# Nanobody swaps against the mRNA interferase MazF

The target was the mRNA interferase MazF from Pseudonocardiaceae.

Target sequence: MSPLRGEIWDTNRPHLTQVLVVSGGMYNALPDVPQVLVVPVVQDDFPGGWSVAVGEGSFAVVDRISPFRKAWLTKQKRRVDTGALTDVNNALFKILATE

Starting nanobody, numbered sequentially along the chain: QVQLVESGGGLVQPGGSLRLSCVDSRSGLHLRTPNWYRQAPGKERELVAALGQDGKTNYADSVKGRFTISRDNAKNTVYLQMRDLKPEDTAVYYCNLIDIMFDEESPWGQGTQVTVSS

The two are predicted to dock like this:
């Protein structure tokens, strides 16, 4: 079962315990690709970063986007709402923009 | 080179209190798991307190109920509040930060000496 964009998952990693999947469904479903792209989800956030509120007191730290092995995802917990996902997308686009 | 700077140690009588601080020259404390360790003379460094990114704390049994780990991400500072100090708490205290993305420990700082004597 492939993870879907916008899902928050528990992980088996000792310190990065929750992540938000930000890669799209076509990429996530590729059978020969062992990873998805995620951002960390943290509870105790801070002002002034690339963090986006994603509900339940959690924040997605968007400038820490990283490949993350599918095998490290243990349990799908919830799906972020459309507004939060739009805010994540906008943050990603600003980070990736070049001029 | 990155250095953790611990401070707040000193000489205190039994039953006293101290608050230790740890400042990392790098930003990004919110992406790290802070830990406090201590090392008494002739002993191995032992974990005293840990604060997970999920807000869960873990304390050594010898300090549970007396020590509190916390952080202020805006100030890039980690704290260890120590209350009801005992002679057995005498040690050099070190903070350590683990990068949550890579599970990599920070280099050790110089630590801060806590001495509890009657």
């Amino acid at each position: 079962m492939s993870p879907l964009r916008g899902e928050i998952w528990d992980t088996n990693r000792p310190h990065l315990t929750q992540v938000l999947v930000v890669s799209g469904g076509m990429y996530n479903a590729l059978p020969d690709v062992p990873q998805v792209l995620v951002v960390p989800v943290v509870q105790d956030d801070f002002p002034g970063g690339w963090s986006v509120a994603v509900g339940e007191g959690s924040f997605a730290v968007v400038d820490r986007i990283s490949p993350f092995r599918k095998a490290w995802l243990t349990k799908q917990k919830r799906r972020v709402d459309t507004g939060a996902l739009t805010d994540v997308n906008n943050a990603l686009f600003k980070i990736l923009a070049t001029e | 080179q990155v250095q953790l700077v611990e401070s707040g140690g000193g000489l205190v009588q039994p039953g006293g209190s101290l608050r230790l601080s740890c400042v990392d020259s790098r930003s990004g404390l919110h992406l790290r798991t802070p830990n406090w360790y201590r090392q008494a003379p002739g002993k191995e460094r032992e974990l005293v307190a840990a604060l997970g990114q999920d807000g869960k704390t873990n304390y050594a049994d010898s300090v549970k109920g007396r020590f509190t780990i916390s952080r202020d991400n805006a100030k890039n500072t980690v704290y260890l509040q120590m209350r009801d100090l005992k002679p057995e708490d005498t040690a050099v205290y070190y903070c350590n930060l683990i990068d949550i993305m890579f599970d990599e420990e920070s280099p050790w700082g110089q630590g801060t000496q806590v001495t509890v004597s009657s």

Every structure and binding outcome described here was predicted by computation, not measured.

## Trial 1: Q to Y at position 53

Taken on its own, Q to Y at position 53, in the binder's CDR2, appeared to disfavor predicted binding. Neither the starting design nor the variant could be placed reliably on the target, so no contacts explained the decline. The starting design remained the running best.

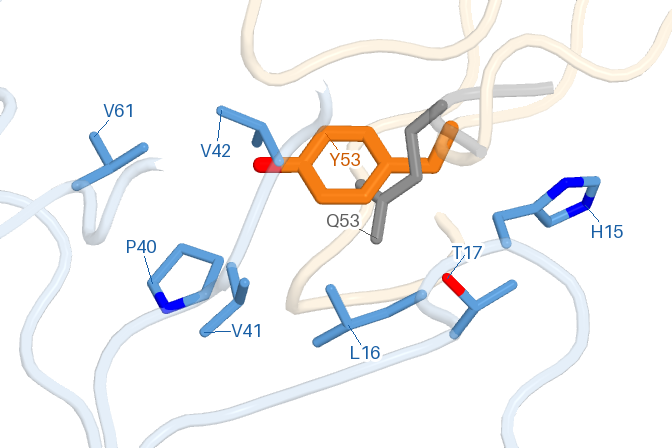
Q to Y at binder position 53 near target H15, T17 and V42, with the old side chain gray, the new one orange and target residues blue. Each close-up shows one of several predicted models, with close polar atoms joined by dashes; the text follows the consensus of the predictions, so the two can differ.

## Trial 2: D to T at position 103

With D to T at position 103, in CDR3, one would have expected the binder to bind more weakly than the running best. The swap removed a negative charge, but the binding mode stayed uncertain and offered no structural explanation. It was dropped.

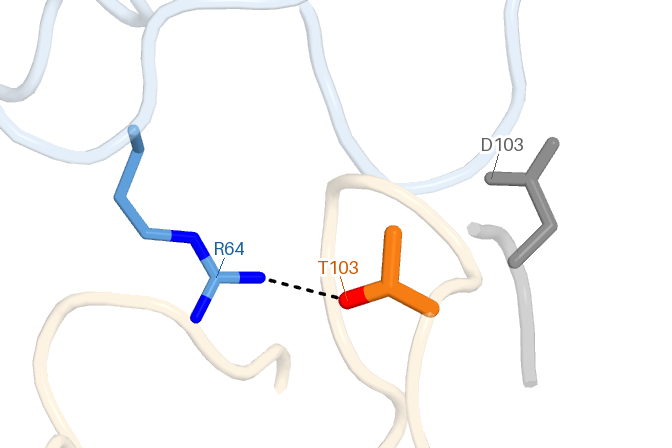
D to T at binder position 103, shown with target R64.

## Trial 3: Q to S at position 53

In the variant with Q to S at position 53, the binder's predicted hold on the target was stronger. A credible pose emerged, in which binder S53 hydrogen-bonded to target T17 and the backbone of target H15, while its own backbone paired with that of target Q43.

A short side chain may have let CDR2 approach closely enough for these bonds, which the longer Q and bulky Y might have hindered. This variant became the running best.

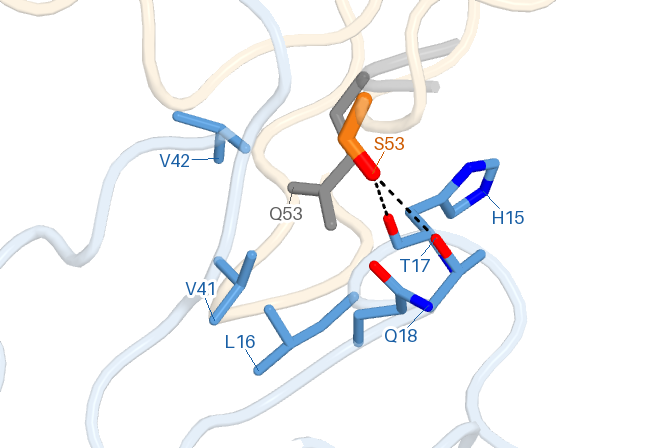
Q to S at binder position 53, shown with target H15, T17 and V42.

## Trial 4: P to A at position 34 and M to Q at position 101

Taken together, P to A at position 34 in CDR1 and M to Q at position 101 in CDR3 appeared to favor predicted binding. Position 34 had no consistent contact with the target before or after. Binder M101 had rested against target L16 and P40. Q101 kept those contacts, leaned on target R64, and added hydrogen bonds to R64, including its backbone, and to target S66.

Elsewhere, binder T33, S53 and D54 gained contacts with target H15, V42 and T17, respectively. Binder H30 lost its packing with target V61, binder R71 its packing with target D44, and binder S53 its bond to the target H15 backbone. The amide at 101 was a plausible source of the gain, but this trial could not separate the swaps. Both were carried forward.

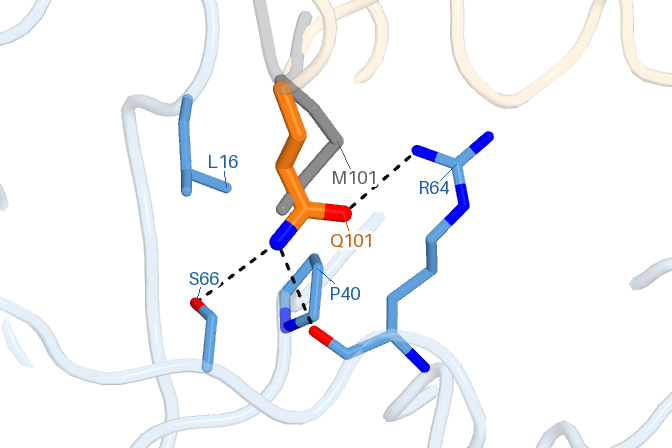
M to Q at binder position 101, shown with target L16, P40, R64 and S66.

## Trial 5: D to Q at position 99

One would have expected the variant with D to Q at position 99, in CDR3, to bind far more weakly than the running best. Binder D99 had formed a salt bridge with target R64. With neutral Q there, the complex could no longer be modelled with confidence, suggesting that the charge pair helped anchor the loop. D99 was retained.

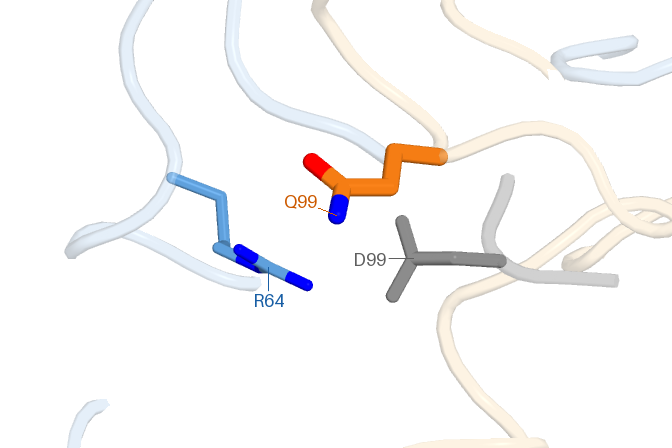
D to Q at binder position 99, shown with target R64.

## Trial 6: H to N at position 30 and D to W at position 99

With H to N at position 30 and D to W at position 99, the binder's modelled hold was much weaker. Binder H30, in CDR1, had lain against target F46, and binder D99 had paired with target R64. The variant had no dependable pose. Losing the salt bridge may have been enough, although the effect of N30 could not be separated. Neither swap was kept.

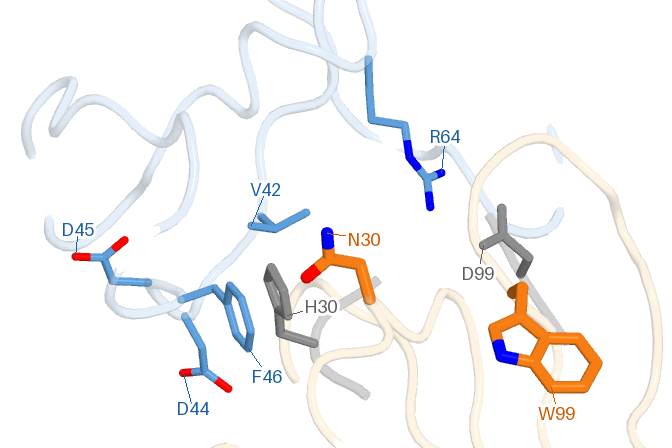
H to N at binder position 30 and D to W at 99, shown with target D44, F46 and R64.

## Trial 7: D to E at position 103

By itself, D to E at position 103 appeared to favor computed binding. Binder D103 had made no lasting contact, whereas E103 just grazed target R13 and H15. Binder I100 meanwhile lost its contact with target P40.

The longer side chain may have carried its negative charge nearer to target R13, which would also fit the earlier decline with neutral T. Such faint contacts explained the gain only weakly. This variant became the running best.

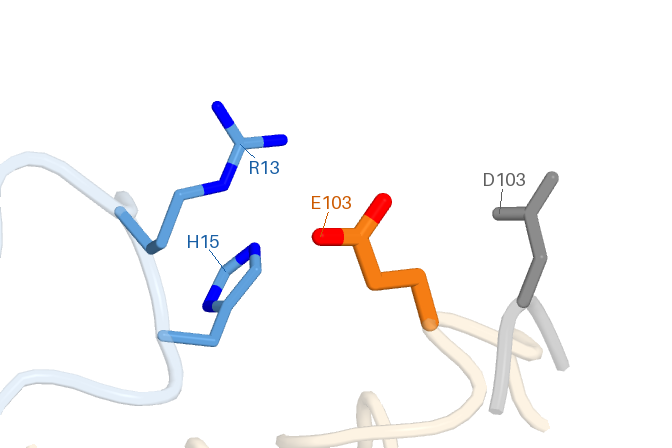
D to E at binder position 103, shown with target R13 and H15.

## Trial 8: H to V at position 30 and T to L at position 33

Combining H to V at position 30 with T to L at position 33, both in CDR1, was expected to give much weaker binding than the running best. Binder V30 still met target F46. Binder L33 still lay against target H15 but, lacking a hydroxyl, lost the hydrogen bond that T33 had made to it.

Binder L31 gained contact with target P40, but binder S27 came away from target F46, and binder S53 lost both its contact with target V42 and its backbone bond to target Q43. The disturbance thus seemed to reach CDR2. Neither swap could be blamed alone, and both were discarded.

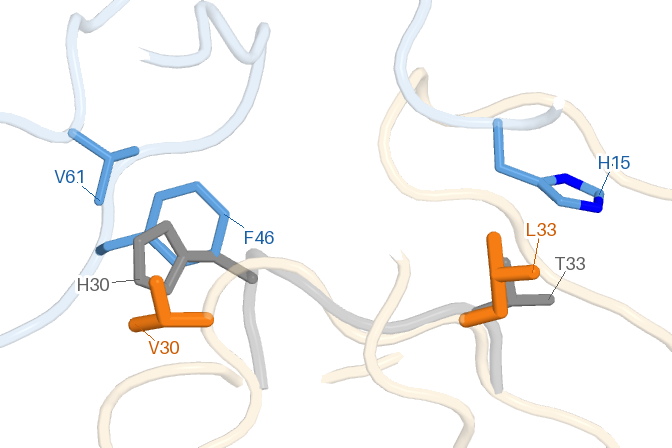
H to V at binder position 30 and T to L at 33, shown with target H15, F46 and V61.

## Trial 9: D to G at position 54 and D to G at position 99

In the variant with D to G at both positions 54 and 99, the predicted hold was far weaker. Binder D54, in CDR2, had hydrogen-bonded to target T17, and binder D99 had bridged to target R64. Glycine could supply neither side-chain interaction and may also have loosened both loops. No reliable pose remained, the separate costs were unknown, and the running best stood.

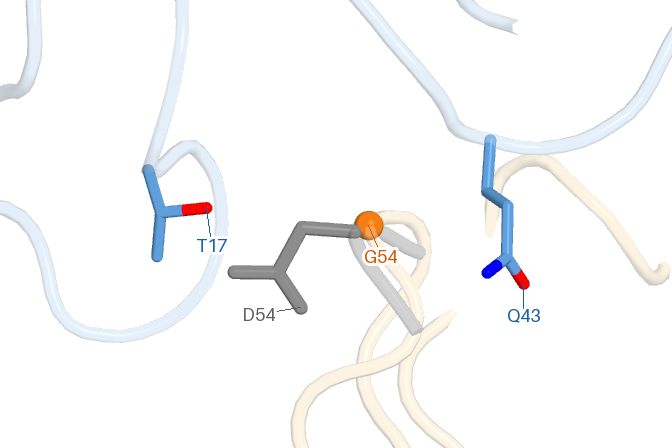
D to G at binder position 54, shown with target T17 and Q43.

## Trial 10: Q to M at position 101

Taken on its own, Q to M at position 101 appeared to disfavor predicted binding. The restored methionine settled against target L16 and P40 but gave up the hydrogen bonds to target R64 and S66, along with the packing on R64. Binder E103 picked up a contact with target P14.

This reversal isolated one of the swaps from trial 4 and suggested that polar bonds were worth more here than hydrophobic contact alone. Q101 stayed.

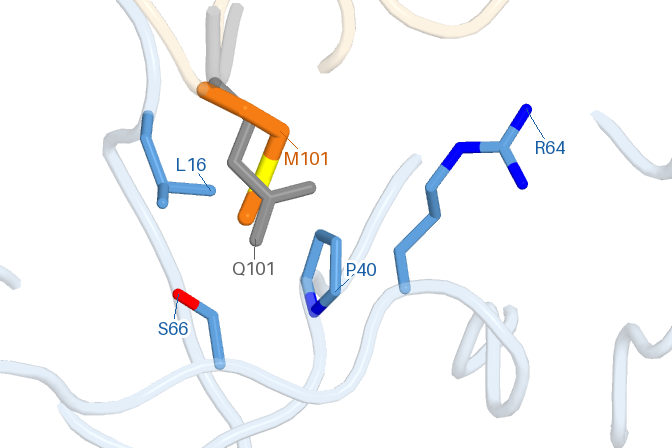
Q to M at binder position 101, shown with target L16, P40, R64 and S66.

## Trial 11: H to F at position 30

One would have expected the variant with H to F at position 30 to bind about as tightly as the running best. Where binder H30 had touched target F46, F30 lay against target P47 and V61, and binder I100 gained a backbone hydrogen bond with target L16. One nonpolar contact surface seemed to substitute for another with no net benefit, so H30 was kept.

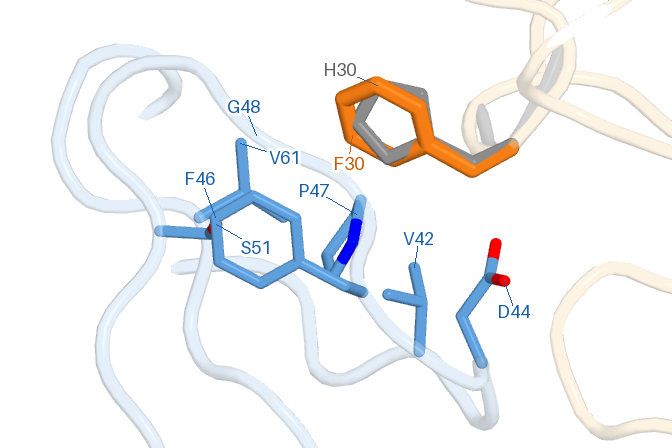
H to F at binder position 30, shown with target F46, P47 and V61.

## Trial 12: D to Y at position 99 and F to D at position 102

With D to Y at position 99 and F to D at position 102, both in CDR3, the computed hold was much weaker. Both original residues had engaged target R64, binder D99 through charge and binder F102 through packing. The variant could not be positioned with confidence, so an acid at 102 apparently did not make up for the combined losses. Neither swap was carried forward.

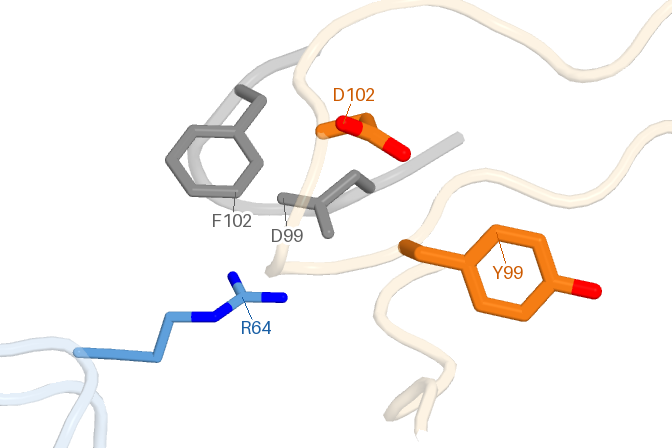
F to D at binder position 102 and D to Y at 99, shown with target R64.

## Trial 13: Q to E at position 101

On its own, Q to E at position 101 appeared to strongly disfavor predicted binding. Binder E101 still lay against target R64, formed a salt bridge with it and hydrogen-bonded to target S66. The bond to the R64 backbone, however, was gone.

Glutamine's amide can donate a hydrogen bond to a backbone carbonyl, which neither charged glutamate nor methionine can do. A further acid near binder D99 may also have brought repulsion or been costly to strip of water. The swap was rejected.

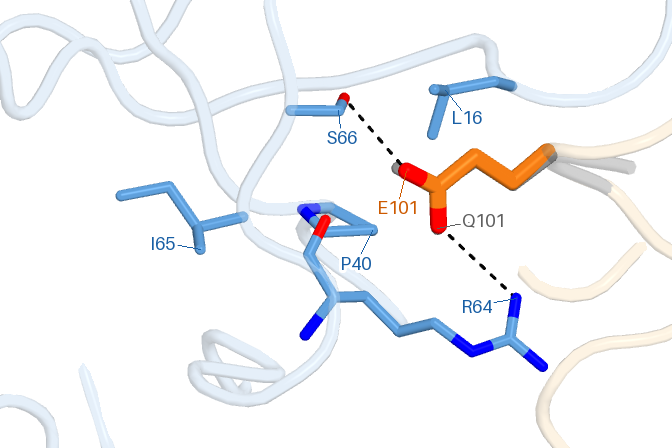
Q to E at binder position 101, shown with target P40, R64 and S66.

## Trial 14: D to Y at position 54

Compared with the running best, the variant with D to Y at position 54 was expected to bind far more weakly. Binder Y54 exchanged the hydrogen bond to target T17 for one to target Q18 and spread across target Q18, V41, V42 and Q43. Binder Q101 also gained contact with target L16.

The broader contact did not explain the decline, though the loss of the charge or of the T17 bond may have contributed. D54 remained.

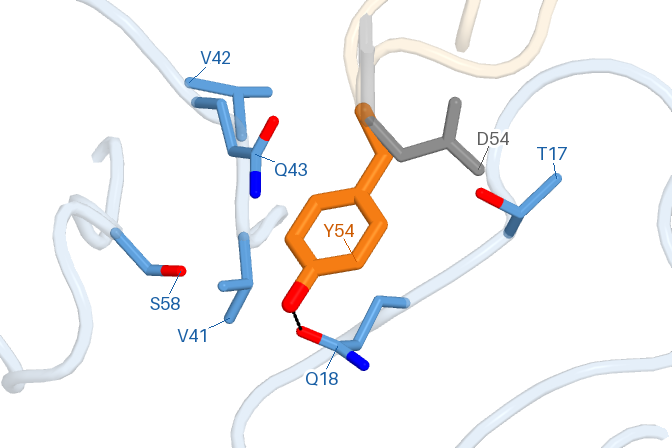
D to Y at binder position 54, shown with target T17, Q18, V41, V42 and Q43.

## Trial 15: D to N at position 54 and Q to M at position 101

In the variant with D to N at position 54 and Q to M at position 101, the predicted hold was far weaker. Binder N54 preserved the hydrogen bond to target T17. Binder M101 again traded the bonds to target R64 and S66 for packing with target L16 and P40, and binder E103 again reached target P14.

M101 alone had cost less, which implied an added penalty from N54. Since the T17 bond survived, the charge at 54 may have mattered, though the contacts did not show how. Both swaps were dropped.

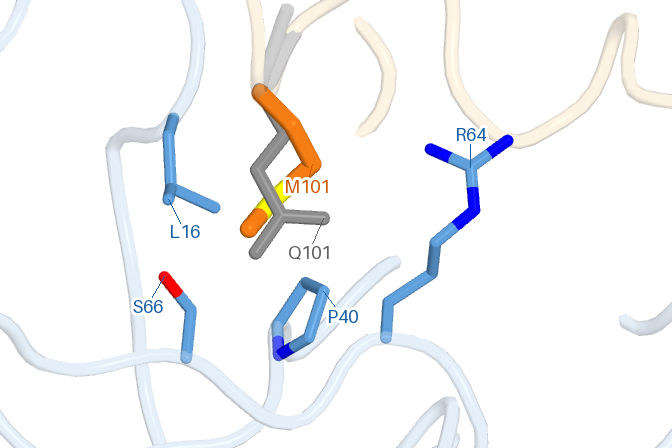
Q to M at binder position 101, shown with target L16, P40, R64 and S66.

## Trial 16: D to N at position 99

Taken on its own, D to N at position 99 appeared to weigh heavily against predicted binding. Asparagine nearly matches aspartate in shape but cannot form its salt bridge with target R64, and the pose became unreliable. Together with the Q swap, this pointed to a need for the negative charge itself. D99 was retained.

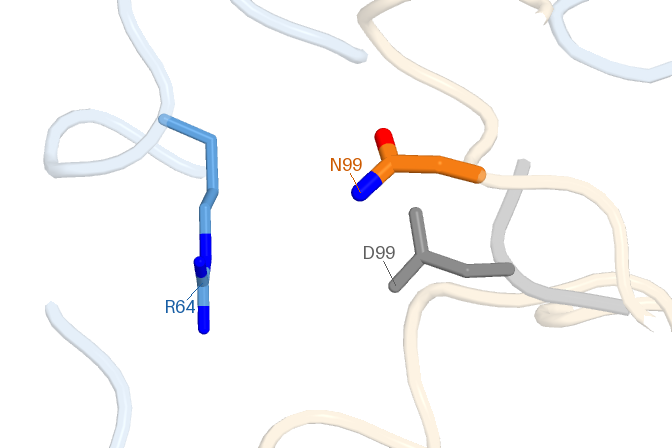
D to N at binder position 99, shown with target R64.

## Trial 17: L to Y at position 31 and I to E at position 98

One would have expected L to Y at position 31, in CDR1, with I to E at position 98, in CDR3, to bind much more weakly than the running best. Binder L31 had nestled against target V61 and R64, and binder I98 against target H15. No trustworthy pose survived. Extra bulk at 31, a charge at 98, or both may have spoiled the fit, and neither swap was kept.

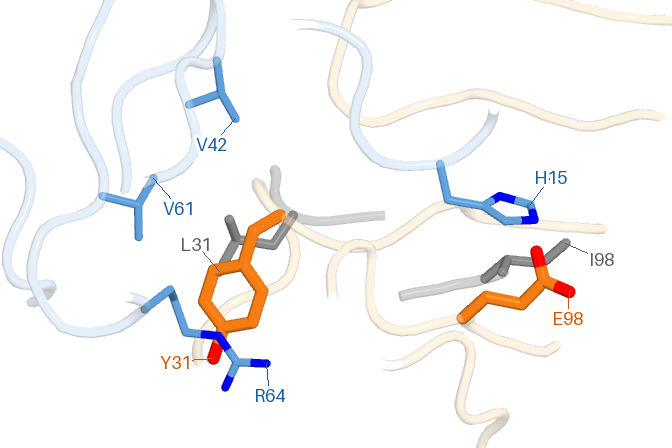
L to Y at binder position 31 and I to E at 98, shown with target H15, V61 and R64.

## The final design and what the predictions favored

The best design overall came from trial 7. It carried P to A at position 34, Q to S at position 53, M to Q at position 101 and D to E at position 103. It was predicted to bind far better than the start, with moderate confidence in the interface.

Final sequence: QVQLVESGGGLVQPGGSLRLSCVDSRSGLHLRTANWYRQAPGKERELVAALGSDGKTNYADSVKGRFTISRDNAKNTVYLQMRDLKPEDTAVYYCNLIDIQFEEESPWGQGTQVTVSS

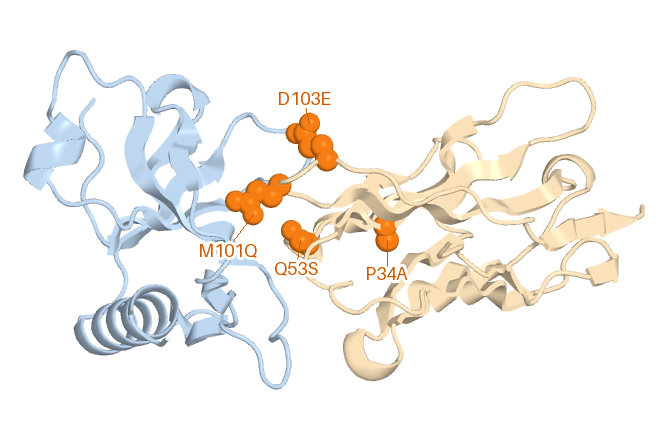
The whole final complex, with the target pale blue, the binder pale orange and the side chains that differ from the start as orange spheres.

The predictions favored a binder built around target R64, with an aspartate at binder position 99 for the salt bridge and a neutral amide at 101 to reach the R64 backbone and target S66. Binder L31 and F102 packed around that arginine. In CDR2, they favored a small serine at 53, close to target V42 and Q43, and an aspartate at 54 beside target T17. Glutamate did better than aspartate at 103, while position 30 accepted H or F.

Binder T33, I98 and I100 covered target H15, with I100 also meeting target L16. Binder S27 touched target F46, and framework residues R71 and N73 engaged target D44. None of these binder residues was tested alone, nor were L31, A34 and F102.

The predictions argued against removing the charge at 99 and probably at 54, placing tyrosine at 53 or 54, and replacing the amide at 101 with an acid or a hydrophobic chain. Neither a new salt bridge nor a broader contact was enough to improve predicted binding when it displaced an existing polar interaction.